User: The target is the chemotaxis protein CheX from Armatimonas sp.

Target sequence: MTNFQSTTPPASHLKPLLPRIEPLLVDIVQAAVSQTVAMFVGTEPKCLHVEEAVRIYDGICGTISFVGDRSYSITMCCSRESAVELALAMAGFEIDYDSADMGDAIGEVANIIAGNIVARMEDQELAVAMSLPTVFRGHDVERILPHNMVSWCSIFELTGSVFWVDVIAGRTALMQPTQEICAICGR

Starting minibinder: MKLRFRLDDIFKITDDDYIFIANFFRLKEGDKPVIIVVITIFKKNKDPRIIDLDDDSDIYLDLSDNKNFLIIIITDDDIISVELKS

In silico complex, binder last:
């Protein structure tokens, strides 16, 4: 049956094919996180899906970006408790959450996860380069999702704490050869 | 090189020589909301162990609706942080 009248929905935002994170990428990230954590802790963490962003009251986050056959970012966000647990498991000694060493520890965990992701991407014949981790600590940390981006957030349960990892991907904007970026206001 | 970002528009920008990825986070420092913008820079078709950001390179962010920014720029070998007042 064909409708030749203009019955197009009045809203200009058509959603029949909402963009979603590629399932293969989600599977790779979840497997990489689980394997890395199991290597440090000795058991695989439980993995849950979360449709909405998880807000952490006190948290430390490490973010790493990838470019190549796929372009995306991951962010691992840890509560105070999960950061201490992960850092202890990785480093072999206790690290104070408030110390600068905790930033290095979480960065190293994120970096190892990212390396595992790159290896798993390569097994799928997908080449990507990864960035260095960026670590920041704060209160009420929340990812801002740019317009037309997609994300998937997974929660991982450790012994007595949780952390989450999101994956964000989106459209690519091409720069014209003459476009400019100014890093310093007042350029 | 000059690039312009809007908070709600761009995950990835690419040109002939570079790929830029921007990640945005909101957090509180004390009672004040702060937006962290992490800009990752990948250099195309060159040795990734060598980054040459010469002094003539400019980056401009258009974050007109936001205040209190921390800008973190990530290259292959280094992290450069720049704080911009909105």
């Amino acid at each position: 049956m064909t409708n030749f009248q203009s019955t197009t929905p009045p809203a200009s935002h058509l959603k029949p094919l909402l963009p979603r994170i590629e399932p293969l990428l989600v599977d790779i990230v979840q497997a990489a996180v689980s394997q890395t954590v199991a290597m440090f802790v000795g058991t695989e963490p439980k993995c849950l899906h979360v449709e909405e962003a998880v807000r952490i009251y006190d948290g430390i986050c490490g973010t790493i970006s990838f470019v190549g056959d796929r372009s995306y970012s991951i962010t691992m966000c840890c509560s105070r408790e999960s950061a201490v647990e992960l850092a202890l498991a990785m480093a072999g000694f206790e690290i104070d959450y408030d110390s600068a060493d905790m930033g290095d520890a979480i960065g190293e965990v994120a970096n190892i996860i990212a390396g595992n992701i790159v290896a798993r991407m390569e097994d799928q014949e997908l080449a990507v380069a990864m960035s260095l981790p960026t670590v920041f600590r704060g209160h009420d940390v929340e990812r801002i999702l740019p317009h037309n981006m997609v994300s998937w957030c997974s929660i991982f349960e450790l012994t007595g704490s949780v952390f989450w990892v999101d994956v964000i991907a989106g459209r690519t904007a091409l720069m014209q050869p003459t476009q400019e970026i100014c890093a310093i206001c007042g350029r | 090189m000059k690039l312009r970002f809007r908070l709600d528009d761009i995950f990835k920008i690419t040109d002939d020589d570079y790929i830029f990825i921007a990640n945005f986070f909101r957090l509180k420092e004390g009672d004040k909301p702060v937006i962290i913008v992490v800009i990752t820079i990948f250099k195309k078709n060159k040795d990734p162990r060598i980054i040459d950001l010469d002094d003539d390179s400019d980056i401009y962010l258009d974050l007109s609706d936001n205040k209190n920014f921390l800008i973190i720029i990530i290259t292959d070998d280094d992290i450069i942080s720049v704080e911009l007042k909105s």

Reply: All structures and binding outcomes here come from computation rather than measurement.

User: The first trial makes Lys12→Ala, Asp15→Val and Thr40→His in the binder's strands. Lys12 hydrogen-bonds to target Ser71, Asp15 has no steady contact, and Thr40 rests on target Ser65. What happens?

Reply: Predicted affinity rises, making this the best design so far. In a shifted pose, His40 hydrogen-bonds to target Ser65, Ser131 and Thr134, Val15 meets target Met175, and Ala12 pairs backbones with target Ala173. Histidine plausibly suits that hydroxyl-rich patch, though no edit is isolated.

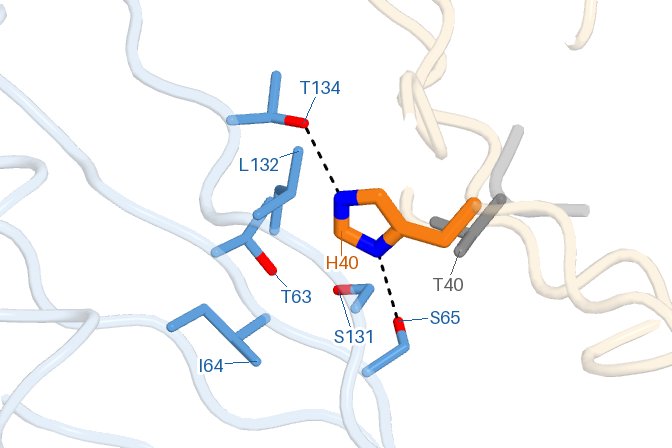
Thr40→His near target Ser65, Ser131 and Thr134, with the old side chain gray, the new one orange and target residues blue. Dashes in these pictures mark polar contacts in a single prediction; the discussion ignores those that don't recur across predictions.

User: What about Leu3→Ala, Ala12→Val and Leu27→Phe? Leu3 has no steady partner, Ala12 touches target Thr172 and Ala173, and Leu27 lies against target Phe136 and Val141.

Reply: This design is predicted to bind more weakly. Phe27 keeps leucine's partners, but Val12 lacks the backbone bond to target Ala173, which may contribute.

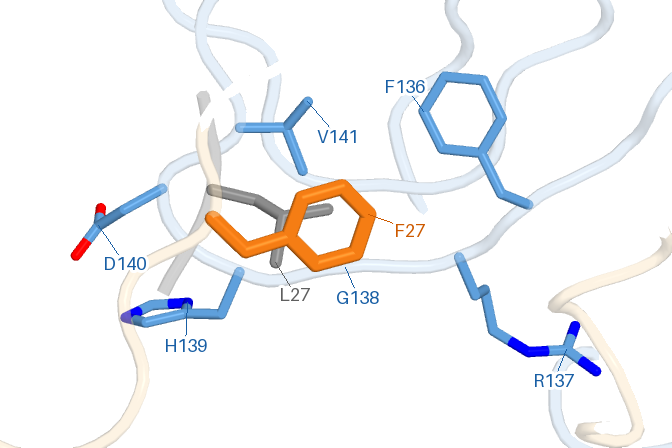
Leu27→Phe near target Phe136 and Val141.

User: Next come Ile13→Tyr, Leu27→Arg and Phe42→Thr. Ile13 touches target Met175, while Phe42 covers target Ser65 to Val67 and Ala129 to Ser131.

Reply: By the model, it is far less likely to bind, and no reliable pose emerges. Shrinking Phe42 and putting a charge at 27 could both strip away hydrophobic contact.

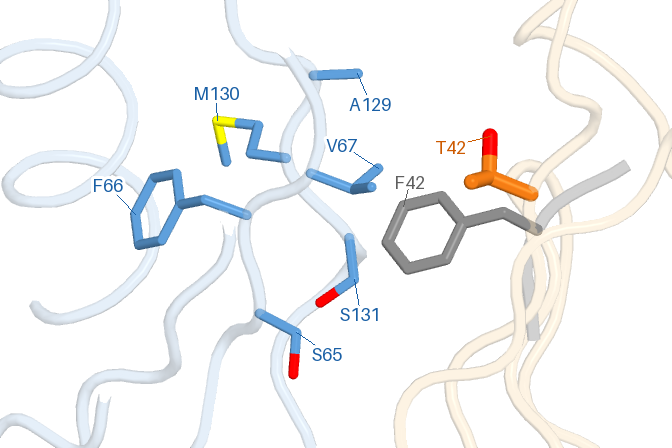
Phe42→Thr near target Val67, Ala129 and Met130.

User: And Lys2→Ile, Asp31→Gly and Val38→Ile? Lys2 grazes target Ile181, Asp31 sits in a loop without steady contact, and Val38 meets target Thr63, Thr134 and Phe136.

Reply: Predicted affinity is about unchanged. Ile38, a similar branched hydrophobe, keeps target Thr134 and Phe136, and the other new residues have no lasting contact.

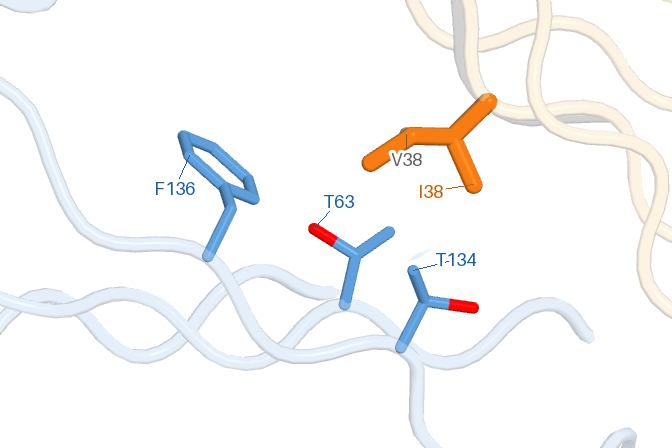
Val38→Ile near target Thr63, Thr134 and Phe136.

User: How do Phe11→Tyr, Ile35→Ser and Phe42→Tyr fare? Phe11, in a loop, nestles against target Ser71 to Ser73, Met149 and Ile168. Ile35 touches target Ile144, and Phe42 covers the patch around target Val67.

Reply: Predicted affinity falls sharply. The pose moves, Tyr11 only brushes target Ala173, Ser35 loses contact, and Tyr42 retains just target Ala129. The added hydroxyls may fit poorly where plain rings sat, but Ser35 could also be responsible.

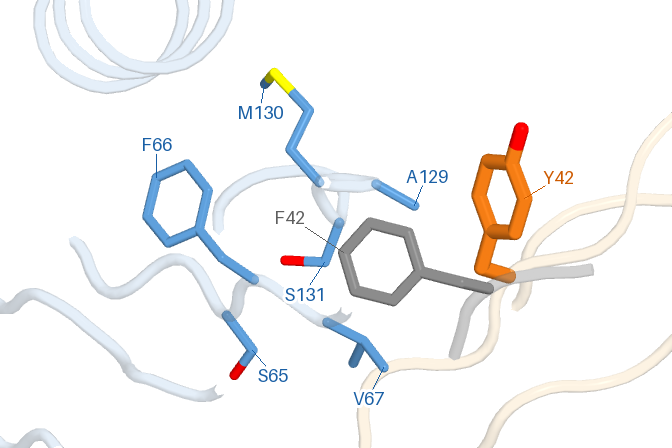
Phe42→Tyr near target Val67 and Ala129.

User: Suppose Phe11→Tyr comes with Leu3→Arg, Ile21→Leu and Leu27→Arg. Ile21 rests on target Ser65 and Val67, and Leu27 on target Phe136 and Val141.

Reply: The combination is predicted to be damaging. Leu21 keeps its partners in a shifted pose, but Tyr11 holds only target Met149. Arg27 bonds to the backbone of target Arg137 and leaves Phe136. Lost hydrophobic packing is a likely cause.

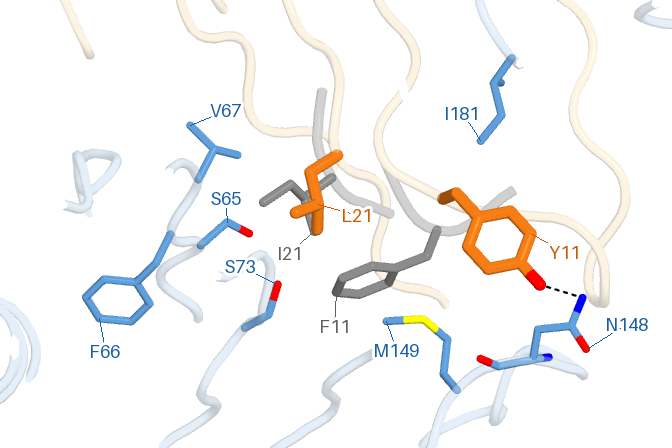
Phe11→Tyr and Ile21→Leu near target Ser65, Val67 and Met149, with the old binder overlaid on the new pose.

User: What do Ala12→Asn, Ile21→Thr and Phe24→Gln do? Ala12 and Ile21 sit as before, and Phe24 both packs against and pairs backbones with target Ile144.

Reply: They are predicted to be tolerated, with little change. Gln24 preserves both interactions, suggesting the ring is dispensable. Thr21 trades target Val67 for a hydrogen bond to Ser65, while Asn12 merely grazes target Ser71.

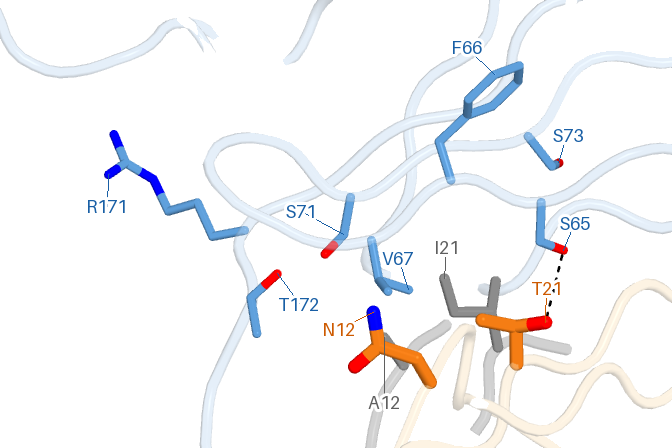
Ile21→Thr and Ala12→Asn near target Ser65, Val67 and Ser71.

User: Now take Ala12→Val, Thr14→Ile and Phe25→Leu. Ala12 and Thr14 make backbone bonds to target Ala173, and Phe25 lies against target Thr75, Phe136 and Arg143.

Reply: Predicted affinity is much lower. The pose shifts and both bonds disappear. Leu25 still reaches target Phe136 and Arg143 but loses Thr75, and binder Leu27 leaves target Phe136. Both weaker strand pairing and the missing ring may matter.

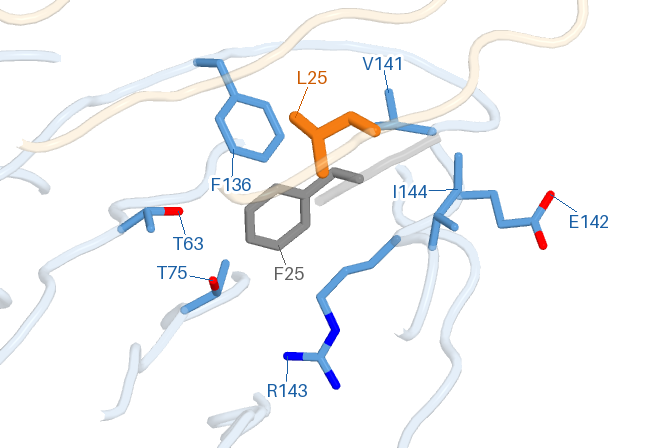
Phe25→Leu near target Thr75, Phe136 and Arg143.

User: What about Phe25→Asp, Leu27→Gln, Phe42→His and Phe69→Arg? Phe25 and Leu27 share target Phe136, Phe42 covers target Val67, and Phe69 touches target Thr134.

Reply: The model finds binding far less likely and gives no trustworthy pose. Every edit makes a hydrophobic contact polar or charged, which probably removes too much nonpolar surface.

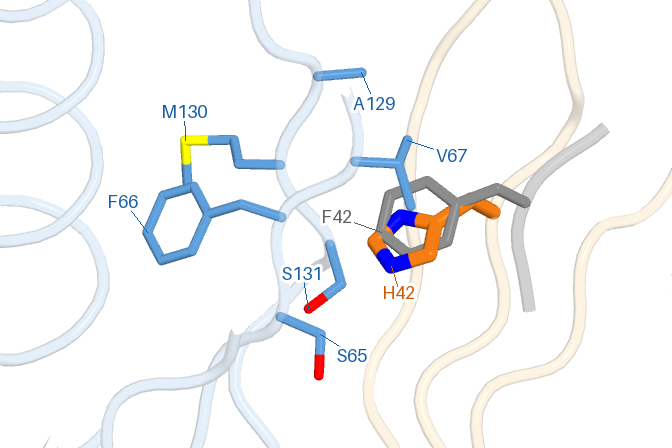
Phe42→His near target Val67 and Met130, with the variant overlaid on the earlier design's pose.

User: And Leu3→Ser, Ile21→Met and Lys28→Thr? Leu3 has no steady contact, and Ile21 touches target Ser65 and Val67. Lys28 forms a salt bridge with target Asp140 and a backbone bond with His139.

Reply: Predicted affinity holds roughly level. In a shifted pose, Met21 also reaches target Ser71 and Tyr72. Thr28 keeps the backbone bond and hydrogen-bonds to target Asp140, so the salt bridge seems replaceable.

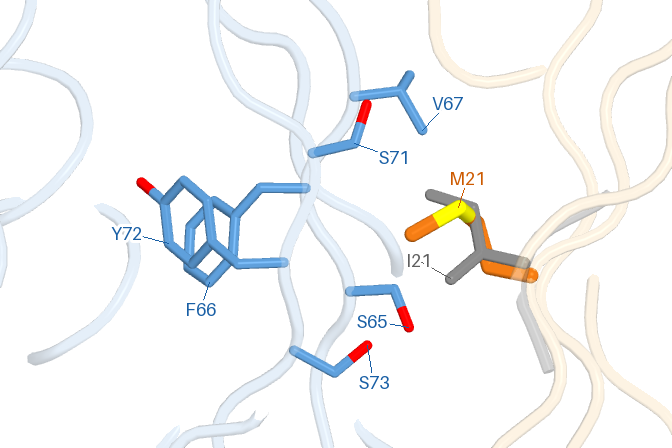
Ile21→Met near target Ser65, Val67, Ser71 and Tyr72.

User: Next are Phe11→Ser, Ile13→Thr and Phe25→Asp. Their original partners include target Met149, Met175 and Phe136, respectively.

Reply: These are predicted to be severely damaging, leaving no dependable pose. Small polar side chains presumably cannot replace the packing at these separate patches.

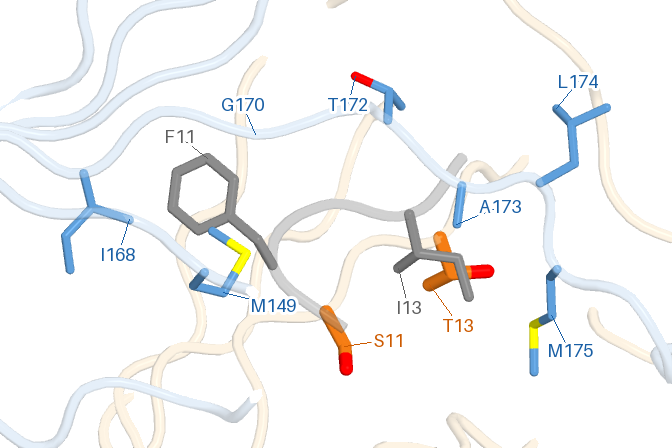
Phe11→Ser and Ile13→Thr near target Met149, Ile168 and Met175, with the variant overlaid on the earlier design's pose.

User: What if Lys28→Thr joins Phe24→Arg, Leu63→Lys and Asp65→His? Phe24 pairs with target Ile144, and Lys28 with target His139 and Asp140. Binder loop residues Leu63 and Asp65 have no steady contact.

Reply: This design is predicted to bind more tightly and becomes the best design so far. Arg24 and Thr28 keep their backbone bonds, while Lys63 and His65 stay off the target. The pose shifts: binder Asp9 gains a hydrogen bond to target His147, but binder Arg26 loses its salt bridge to target Glu142. The contacts do not clearly explain the gain.

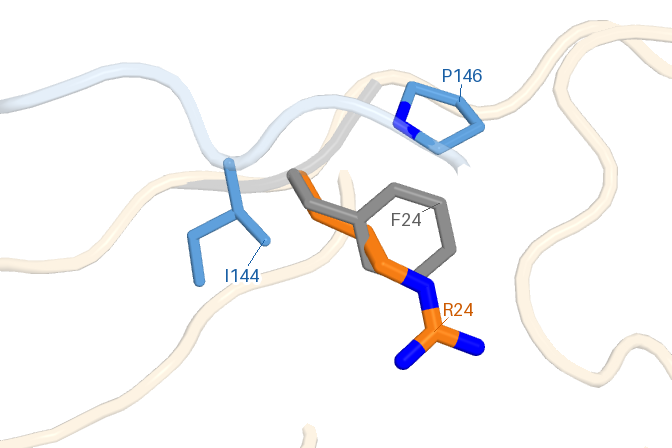
Phe24→Arg near target Ile144 and Pro146.

User: What does Ala12→Arg do alone? Ala12 touches target Thr172 and pairs backbones with Ala173.

Reply: Predicted affinity stays about the same. Arg12 hydrogen-bonds to target Ser71 instead. As the pose moves, binder Arg26 regains its salt bridge and binder Phe11 loses some packing, so the changes may cancel.

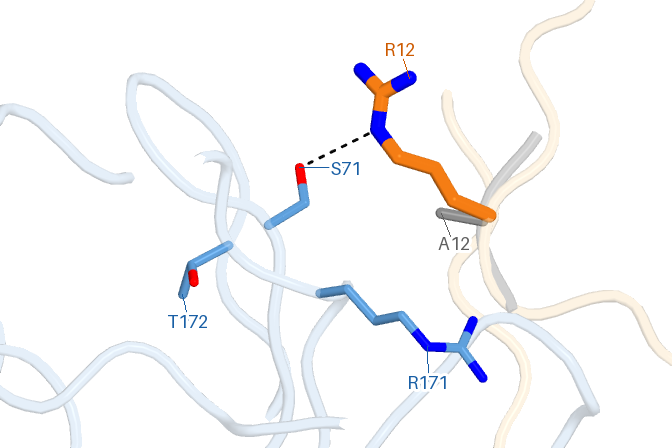
Ala12→Arg near target Ser71, Arg171 and Thr172.

User: And Ile36→Phe, where the binder's strand rests on target Phe136?

Reply: Predicted affinity is higher, and this is now the best design so far. Phe36 meets the same target residue, although binder Val38 loses touch with it. Because the edit stands alone, it earns the credit, perhaps through better packing between aromatic rings.

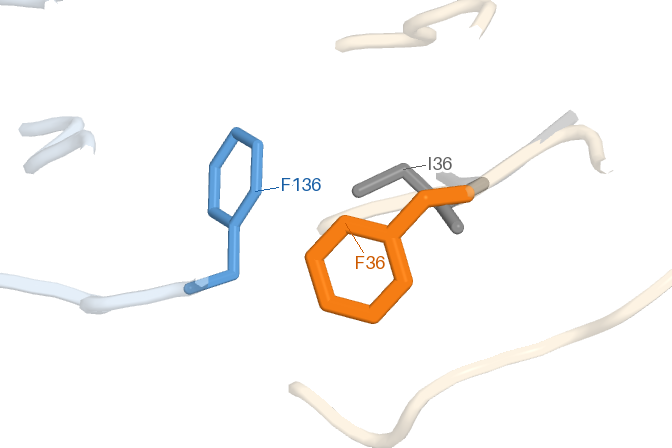
Ile36→Phe beside target Phe136.

User: How about Arg4→Thr, Asn23→Ser, Ile51→Val and Thr75→Ser? Arg4 forms a salt bridge with target Glu180, and Asn23 hydrogen-bonds to target Ser73 and Arg143. Binder Ile51 and Thr75 have no steady partners.

Reply: Much weaker binding is predicted. Thr4 loses the salt bridge, the shorter Ser23 only skims asparagine's partners, and the shifted pose breaks binder Asp8's backbone bond to target His147. These polar losses probably contribute, though their shares are unknown.

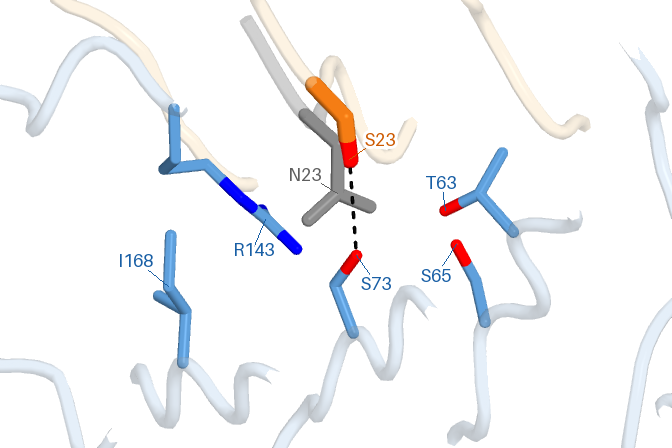
Asn23→Ser near target Ser73 and Arg143.

User: What about Ala12→Trp? Ala12 now only brushes target Ser71, Arg171 and Ala173.

Reply: Predicted affinity falls. Trp12 spreads across target Tyr72, Met149, Ile168 and neighbors, the patch binder Phe11 uses. The pose shifts, and binder Asp8 and Asp9 lose their bonds to target His147. The bulky ring seems to gain contact at the expense of that loop.

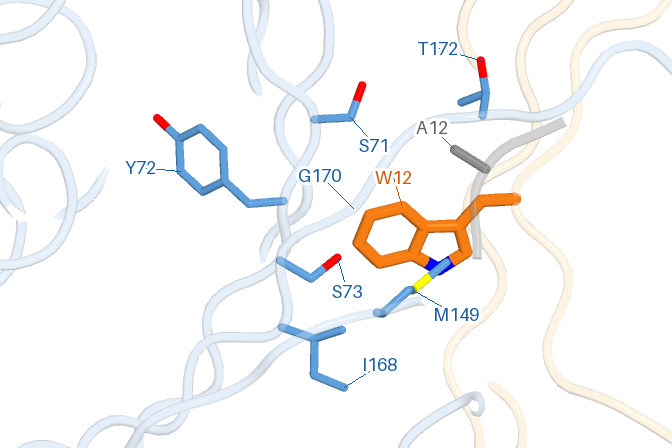
Ala12→Trp near target Tyr72, Met149 and Ile168.

User: Which design is best overall, and what does this target want?

Reply: The best carries Lys12→Ala, Asp15→Val, Phe24→Arg, Lys28→Thr, Ile36→Phe, Thr40→His, Leu63→Lys and Asp65→His. Its modelled interface is confident, and it is predicted to bind far more tightly than the start.

Final sequence: MKLRFRLDDIFAITVDDYIFIANRFRLTEGDKPVIFVVIHIFKKNKDPRIIDLDDDSDIYLDKSHNKNFLIIIITDDDIISVELKS

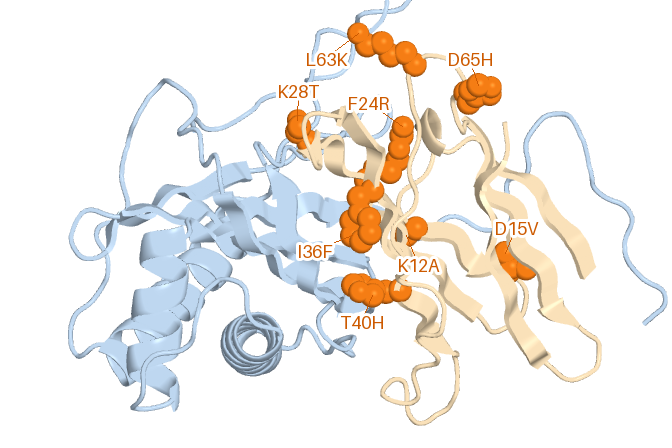
The whole final complex, with the target pale blue, the binder pale orange and side chains that differ from the start as orange spheres.

The predictions favor binder Phe11 against target Met149 and Ile168, Phe42 over target Val67, and Phe25, Leu27 and Phe36 around target Phe136. They also favor polar partners: binder His40 for target Ser65, Ser131 and Thr134, Asn23 for target Ser73 and Arg143, and Arg4 for target Glu180. Most of this evidence comes from combined edits.

Binder positions 24, 26 and 28 pair backbones with the target, and 21, 24 and 28 accept varied side chains. The predictions argue against tryptophan at 12, disturbing the loop beside target His147, and polar replacements at 11, 25, 27 or 42.